The starting design is a nanobody that sits against an archaeal inosine-5'-monophosphate dehydrogenase, reaching it with all three CDR loops and part of its framework. All structures and binding outcomes here are computed predictions, with nothing measured.

Target sequence: MSALVKDYMTRKIEVVAPDDSVLSAIELMVEHDQGSVIVIDENDKVIGIFTERDVLRHYLTNQSKFLHLKVSEVMSSPVHTVPETMKVSEALGIMNKKNVRRLPVVDNDGKMIGFVSWKELFTKVPKELL

Starting nanobody, numbered sequentially along its chain: DVQLQESGGGSVQAGGSLTLSCTASGLIGSIRTMGWYRQAPGKERELIATITSRGIPAYKDSVQGRFIITRDNTGDNTKSTVTLQMNRLKPEDTAVYYCNTASSGSRRRTWGQGTRVTVSS

Folding the sequences together gives this model.
Amino acid sequence: MSALVKDYMTRKIEVVAPDDSVLSAIELMVEHDQGSVIVIDENDKVIGIFTERDVLRHYLTNQSKFLHLKVSEVMSSPVHTVPETMKVSEALGIMNKKNVRRLPVVDNDGKMIGFVSWKELFTKVPKELL
Amino acid sequence: DVQLQESGGGSVQAGGSLTLSCTASGLIGSIRTMGWYRQAPGKERELIATITSRGIPAYKDSVQGRFIITRDNTGDNTKSTVTLQMNRLKPEDTAVYYCNTASSGSRRRTWGQGTRVTVSS
Repeated sequence: MSALVKDYMTRKIEVVAPDDSVLSAIELMVEHDQGSVIVIDENDKVIGIFTERDVLRHYLTNQSKFLHLKVSEVMSSPVHTVPETMKVSEALGIMNKKNVRRLPVVDNDGKMIGFVSWKELFTKVPKELL
Repeated sequence: DVQLQESGGGSVQAGGSLTLSCTASGLIGSIRTMGWYRQAPGKERELIATITSRGIPAYKDSVQGRFIITRDNTGDNTKSTVTLQMNRLKPEDTAVYYCNTASSGSRRRTWGQGTRVTVSS
């Protein structure tokens, strides 16, 4: 028996649109104490991720303009996504290889349906299934 | 979902002032960052000002110092009114102005219907 992403993923998630401001993305990250926020388009497809690292990378170049920029101008892309039918062990492997702590979960059409996090998987999945 | 009511547009001579207002209310959850965008004829929609639920603003360079965004939250932050005071208006400020926001837990931002501002030379 294998633990699958769909059994441990978080389905209720906060996201931003590409034309949302950097300020709105940061407010969401602060409110949820999260190091990143996923960017989706009008069809719910994952098109990017905006991270604390992106803040550091882009702030000095943009200075006073930074908070006003659109998320799409400073986000990281492409984003590695996983299907809900993936094994948890494989998802953890991807997180380790890509040095990321969260992966967006998508359906067959590429629409975002949830998240998996390293923390949730390690705390909630029985060790024998990891 | 969020409901938005915009007001305050109109026509003014260059150098004049106008105040736009946008009231957002959600059924459940607090109102997040509110933003003002504008679209001039033949141009792409541009973000001009935003303000967080805590009142932290950000502005496009071309309006910095002329426009002032302020925010008043009521009802346990389920209702918010944002005011955009536009001073020393120029003909290039002529556009349709839109507000947008979302409530917490919402995946998408809601856009207002738009308010026309015309600045005559």

In the starting model, T33 of CDR1 and T52 and S53 of CDR2 meet a target helix carrying L23, S24 and E27. Framework residues L47, K60 and D61 lie against the target's K65 and H68. CDR3 reaches a set of acidic target loops, with its R108 near E42 and D44 and its R109 at D20.

Does the first trial, G105I with R108Y in CDR3, compromise recognition of the target?

Prediction: Yes, recognition is compromised. I105 rests against the target's A17, but the backbone hydrogen bond from G105 to the target's E14 is gone. Y108 finds no lasting partner, whereas arginine bonded to the target's E42 backbone and formed a salt bridge with D44. The pose shifts, and removing a positive charge beside acidic residues may be part of the cost. Neither substitution is kept.

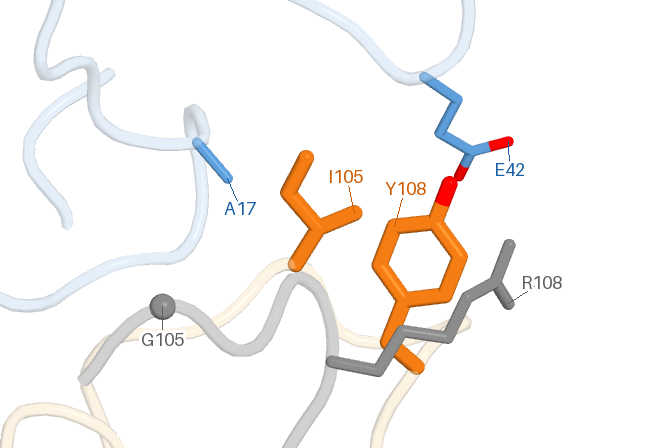
R108Y and G105I near the target's A17 and E42, with the old binder laid onto the new pose, old side chains gray, new ones orange and target residues blue. Only one of the repeated predictions is pictured each time, with dashes for its possible hydrogen bonds; only those that persist from model to model count as bonds in the text.

Does A58S in CDR2 make this nanobody a weaker binder of the target?

Prediction: Yes, a weaker one. Serine gains a hydrogen bond to the target's H68 but gives up alanine's contact with L67. The binder's K60 and D61 also stop packing against the target's H68 and K65. A small nonpolar group seems to suit this spot better than a hydroxyl, and alanine stays.

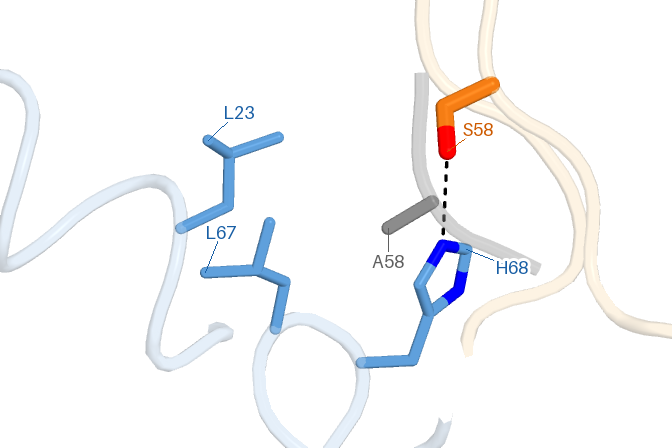
A58S with the target's L23, L67 and H68.

If we swap in P57T, also in CDR2, does the binder hold onto the target any differently?

Prediction: Yes, it holds on better. Proline and threonine both only graze the target's L23. Farther away, the binder's R107 gains contact with the target's I13, while R109 lets go of D20. These contacts do not clearly explain the gain, though replacing proline may let the loop settle differently. This becomes the best design so far.

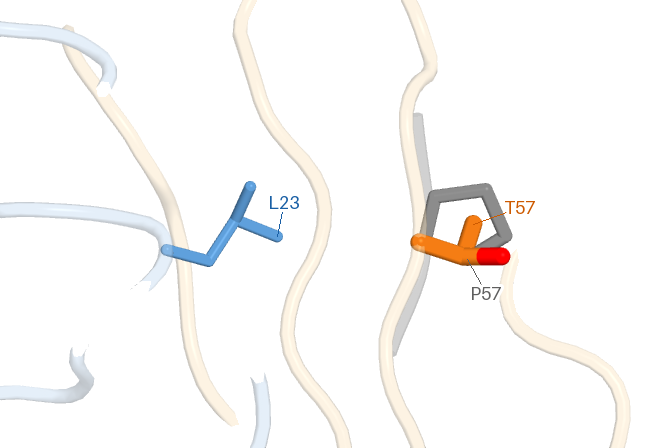
P57T beside the target's L23.

Is the interaction likely to be reinforced by S104Y and S106R in CDR3?

Prediction: Yes, likely reinforced. S104 had no stable contact, but Y104 lies against the target's L28 and makes a backbone hydrogen bond with D20. S106 only brushed the target's E14, and R106 has no steady partner in this model. The pose shifts: the binder's S103 bonds to the target's D20 and T50 meets L23, while T33 and S53 lose backbone bonds to the target's E27. The aromatic ring covering a leucine is a plausible contributor, although the substitutions are not tested separately. Both are carried forward.

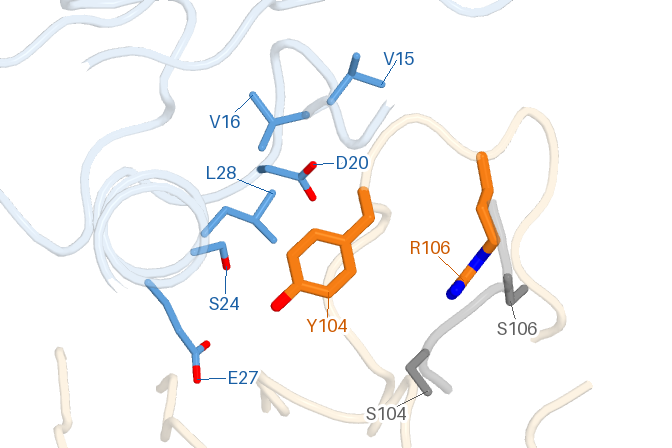
S104Y and S106R, with the old binder laid onto the new pose and the target's V15, V16, D20, S24, E27 and L28 shown.

Might the variant with Y104V and G105W be expected to bind the target more poorly?

Prediction: Yes, poorer binding is expected. V104 loses tyrosine's contacts with the target's D20 and L28. G105 lay loosely along the target's V15 to A17, D20 and I40, whereas W105 settles against K12, I13 and E14. The binder's S103 also loses its bond to the target's D20. Moving the bulk one position along seems to draw CDR3 off its site, and the pair is dropped.

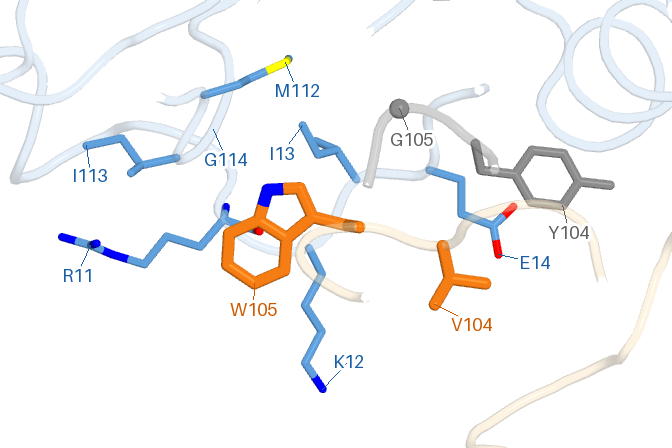
G105W and Y104V, with the old binder laid onto the new pose, near the target's R11 to E14 and M112 to G114.

After T52R in CDR2 and G105I in CDR3, how well does this binder bind?

Prediction: Probably far less well than before. T52 had nestled against the target's L23 and E27, and G105 had skimmed the surface around V16. The variant cannot be placed on the target with confidence, so its contacts are unknown. Crowding by either larger side chain is possible. The best design so far is unchanged.

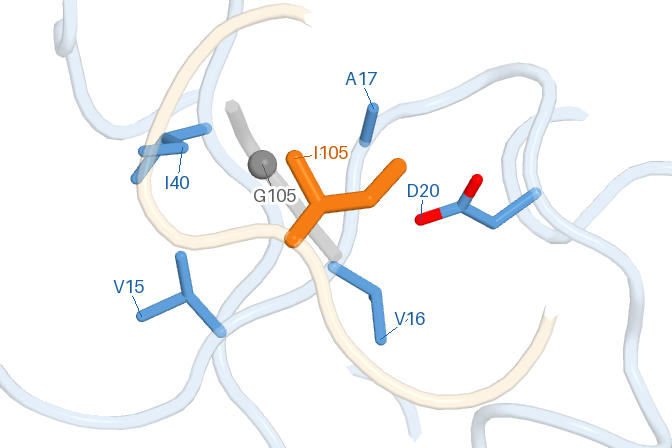
G105I with the target's V15, V16, A17, D20 and I40.

Do T52G, I56R and A58G, all in CDR2, compromise recognition of the target?

Prediction: Yes, severely. T52 and I56 both leaned on the target's L23, with T52 also touching E27, and A58 fitted against the target's L67 and H68. All three replacements make only glancing contact. Glycine has no side chain to pack and arginine is a poor match for leucine, so lost nonpolar contact is a likely cause. None is retained.

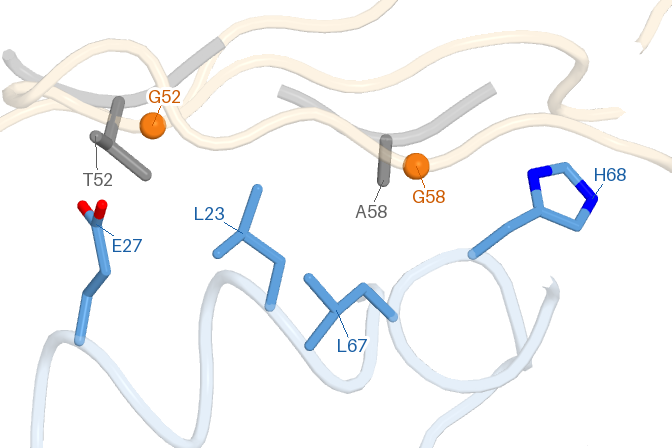
A58G and T52G with the target's L23, E27, L67 and H68.

Do T33P in CDR1, S53K in CDR2 and R108K in CDR3 make this a weaker binder?

Prediction: No, a stronger one. P33 keeps threonine's contact with the target's S24 and adds E27. S53 only brushed the target's E27, while K53 reaches E31 to form a salt bridge. K108 rests on the target's E42, where R108 by now had no steady contact. The binder's Y104 also gains the target's V16 and S24, including a hydrogen bond to the S24 backbone. Closer packing and complementary charge may both help, and all three substitutions join the best design so far.

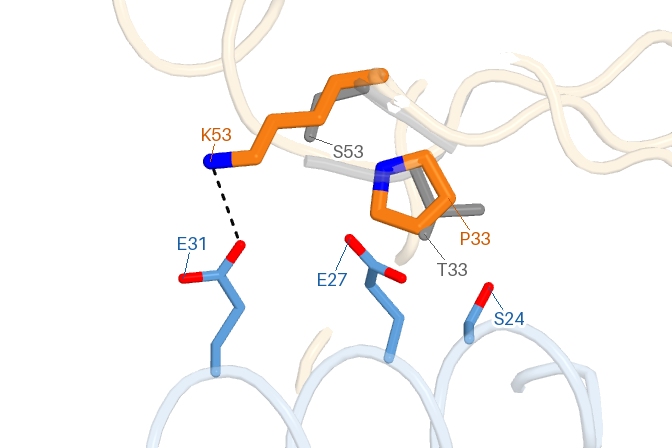
T33P and S53K with the target's S24, E27 and E31.

If we swap in T50I and R54Y in CDR2 and G105F in CDR3, does the binder hold on any differently?

Prediction: Yes, its hold is much weaker. I50 keeps contact with the target's L23 and adds S21, and F105 reaches E14, beyond glycine's range. But Y54 cannot replace arginine's salt bridges with the target's E27 and E31, and the binder's S103 and Y104 lose hydrogen bonds to the target's D20 and S24. The added nonpolar contact apparently fails to cover these losses, so the set is discarded.

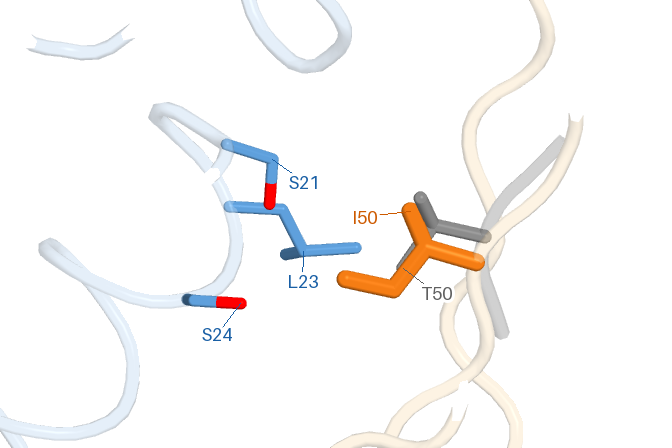
T50I with the target's S21, L23 and S24.

Is the interaction likely to be reinforced by P33E, T52I and Y104S, one in each CDR?

Prediction: No, likely badly undermined. E33 trades proline's packing for a hydrogen bond to the target's S24, and brings negative charge toward an acidic helix. I52 touches the same residues as threonine did. S104 loses tyrosine's hold on the target's V16, D20, S24 and L28. The pose shifts and the binder's K53 parts from the target's E31. Charge repulsion and the missing ring could both matter, and nothing is carried forward.

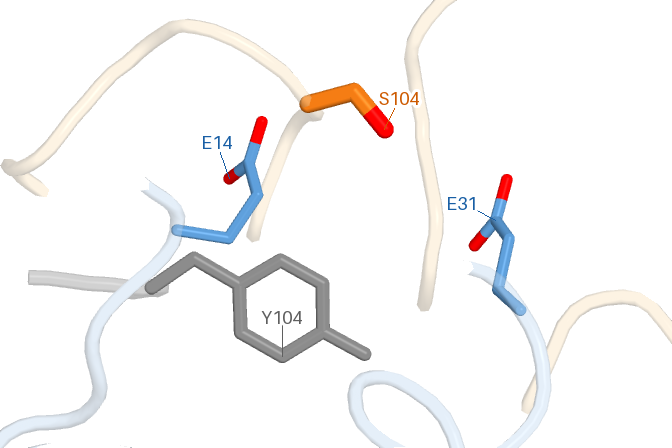
Y104S with the target's E14 and E31, the old binder laid onto the new pose.

Might the R106S variant be expected to bind the target more poorly?

Prediction: Yes, poorer binding is expected. In the best design so far, CDR3's R106 lies along the target's I40 and forms a salt bridge with D44. Serine barely reaches I40 and carries no charge. This lone reversion suggests that arginine now contributes through its length and charge, although it had no steady partner when introduced. R106 stays.

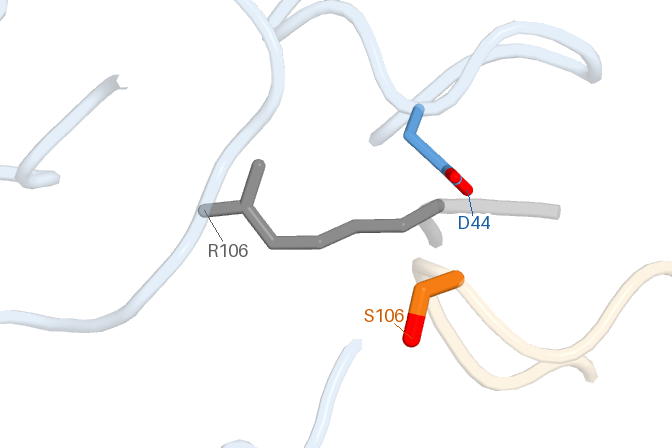
R106S and the target's D44, with the old binder laid onto the new pose.

After R54H in CDR2 and Y104N and G105D in CDR3, how well does this binder bind?

Prediction: Probably much less well than before. The shorter, mostly neutral H54 loses the salt bridges to the target's E27 and E31. N104 only skims the target's V15 to A17 and D20, without tyrosine's packing or hydrogen bonds. D105 makes no lasting contact, and its charge may be unwelcome near the target's D20. Any of these could contribute, and all are dropped.

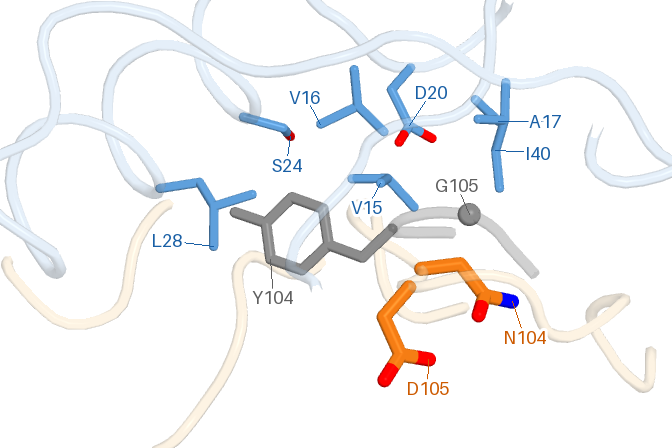
Y104N and G105D with the target's V15, V16, A17, D20, S24, L28 and I40.

Do Y59G in CDR2 and A102L in CDR3 compromise recognition of the target?

Prediction: Yes, recognition is compromised. Position 59 touches the target's H68 only lightly with either residue. L102 presses on the target's D20 and S24, which alanine just grazed, while the binder's Y104 loses its hydrogen bonds to those same residues and its contact with V16. Leucine may be displacing its neighbor, though an effect of glycine on CDR2 cannot be excluded. Neither is kept.

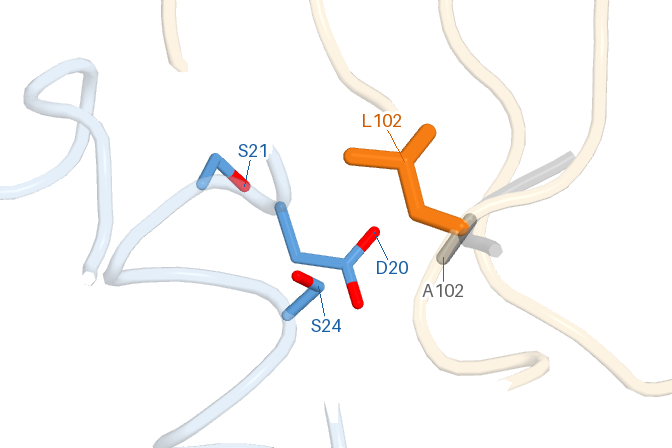
A102L with the target's D20, S21 and S24.

Does R109N in CDR3 make this a weaker binder of the target?

Prediction: Yes, a much weaker one. Arginine formed a salt bridge with the target's D19, and asparagine finds no steady partner. The binder's S103 also loses the target's D20, and Y104 slips from the target's S24 toward I40. With only one residue changed, this suggests that R109 helps hold the whole loop in place. Arginine stays.

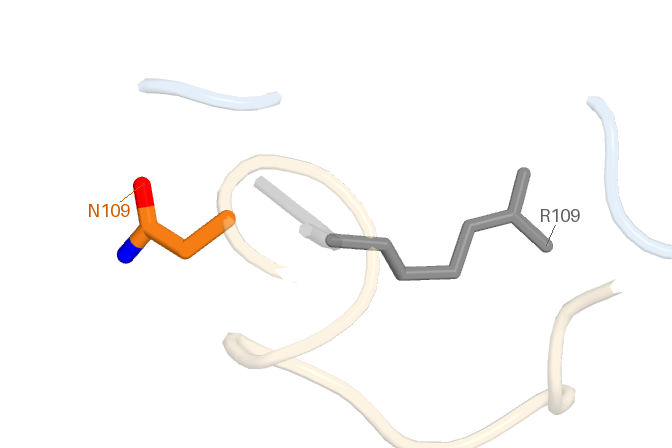
R109N with the old binder laid onto the new pose and no target residue close enough to be drawn.

If we swap in Y59H in CDR2 and S103A and R106Y in CDR3, does the binder hold on any differently?

Prediction: Yes, it loses some hold. H59, like tyrosine, only grazes the target's H68. A103 lacks the backbone hydrogen bond that S103 made with the target's D20. Y106 lies against the target's I13 in place of I40 and cannot form arginine's salt bridge with D44. The binder's Y104 loses its hydrogen bonds too, suggesting a less well seated CDR3. The best design so far stands.

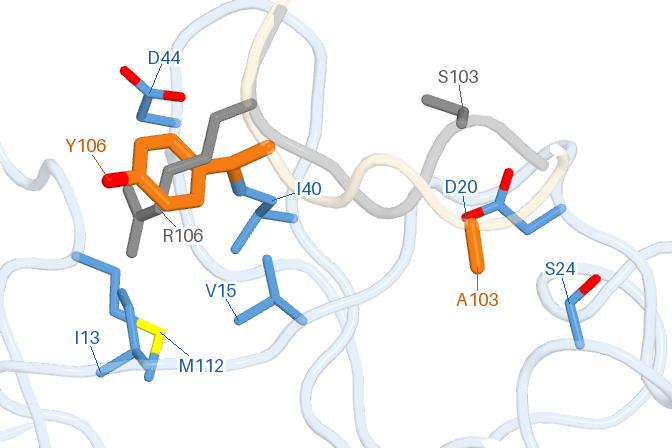
R106Y and S103A with the target's I13, V15, D20, S24, I40, D44 and M112.

Is the interaction likely to be reinforced by Y59R in CDR2 and R106G in CDR3?

Prediction: No, likely undermined. R59 stays at the fringe of the target's H68, and G106 gives up arginine's hold on I40 and D44. The pose shifts, letting the binder's T50 and G105 bond to the target's S21 and I13, but Y104 loses its bonds to the target's D20 and S24. The result fits the cost of removing R106 alone, and the pair is set aside.

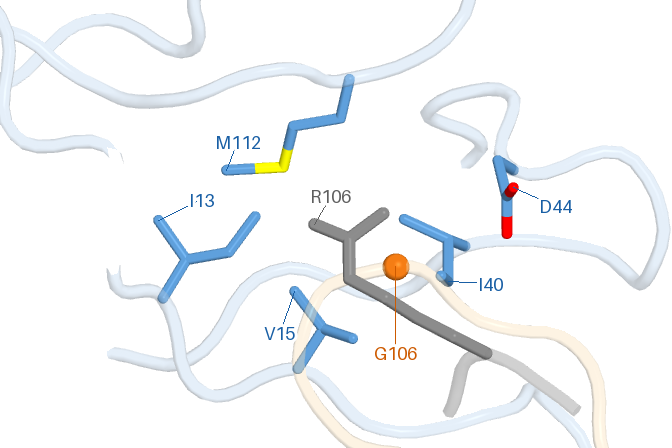
R106G with the target's I13, V15, I40, D44 and M112.

Might the variant with T52V and R54T in CDR2 be expected to bind more poorly?

Prediction: Yes, poorer binding is expected. Valine is shaped like threonine and keeps its contacts with the target's L23 and E27. T54 is short and uncharged, so the salt bridges to the target's E27 and E31 disappear. The binder's S103 and Y104 lose contacts as well. The missing charge is the likelier cause, though it is not isolated, and neither substitution is kept.

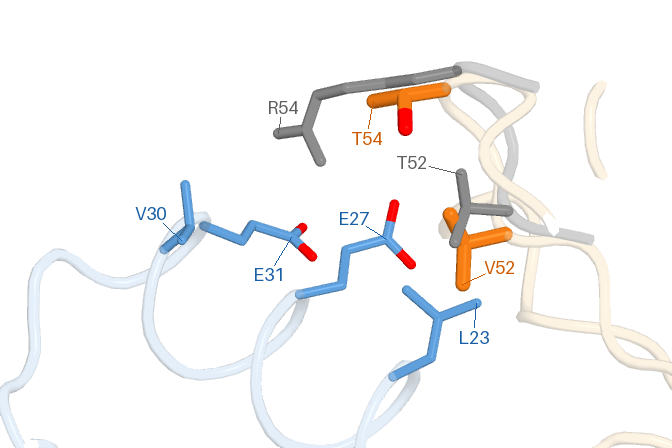
T52V and R54T with the target's L23, E27, V30 and E31.

The best design overall comes from the eighth trial and carries T33P, S53K, P57T, S104Y, S106R and R108K. It is predicted to bind far better than the start, with a confidently modelled interface.

Final sequence: DVQLQESGGGSVQAGGSLTLSCTASGLIGSIRPMGWYRQAPGKERELIATITKRGITAYKDSVQGRFIITRDNTGDNTKSTVTLQMNRLKPEDTAVYYCNTASYGRRKRTWGQGTRVTVSS

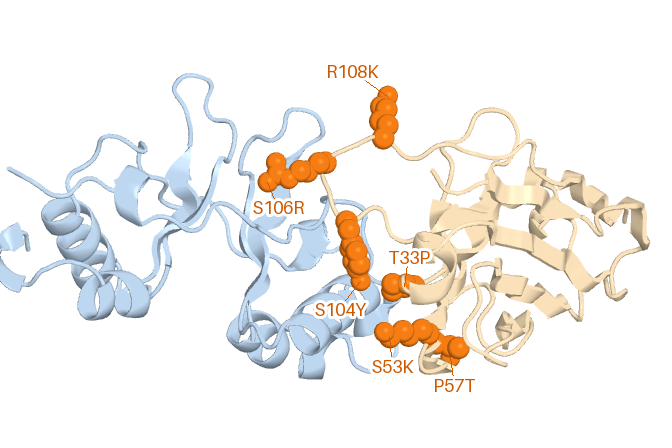
The whole final complex, with the target pale blue, the binder pale orange and the side chains that differ from the start as orange spheres.

For this target, the predictions favor long, positively charged side chains facing its acidic residues. The binder's K53 and R54 meet the target's E31, with R54 also reaching E27. In CDR3, R106 pairs with the target's D44, K108 lies against E42 and R109 pairs with D19. Single substitutions support R106 and R109 most directly.

Among these charges, the predictions favor an aromatic Y104 spanning the target's V16, S24 and L28, with S103 and Y104 making backbone hydrogen bonds to the target's D20. The binder's P33, T50, T52 and I56 supply modestly sized, uncharged packing along the target helix from L23 to E27. A small nonpolar A58 suits the target's L67 and H68, while framework L47, K60 and D61 hold the target's H68 and K65. Threonine is preferred to proline at binder position 57, for reasons the contacts leave unclear.

The changes to avoid are removing the arginines at binder positions 54, 106 and 109, shrinking Y104, stripping CDR2 of its packing side chains, and adding acidic residues near the target's own. Replacing G105 or enlarging A102 also looks unfavorable, though those changes only appear alongside others. In these models, a new contact is seldom worth having if it unseats CDR3 from the target's D20 and S24.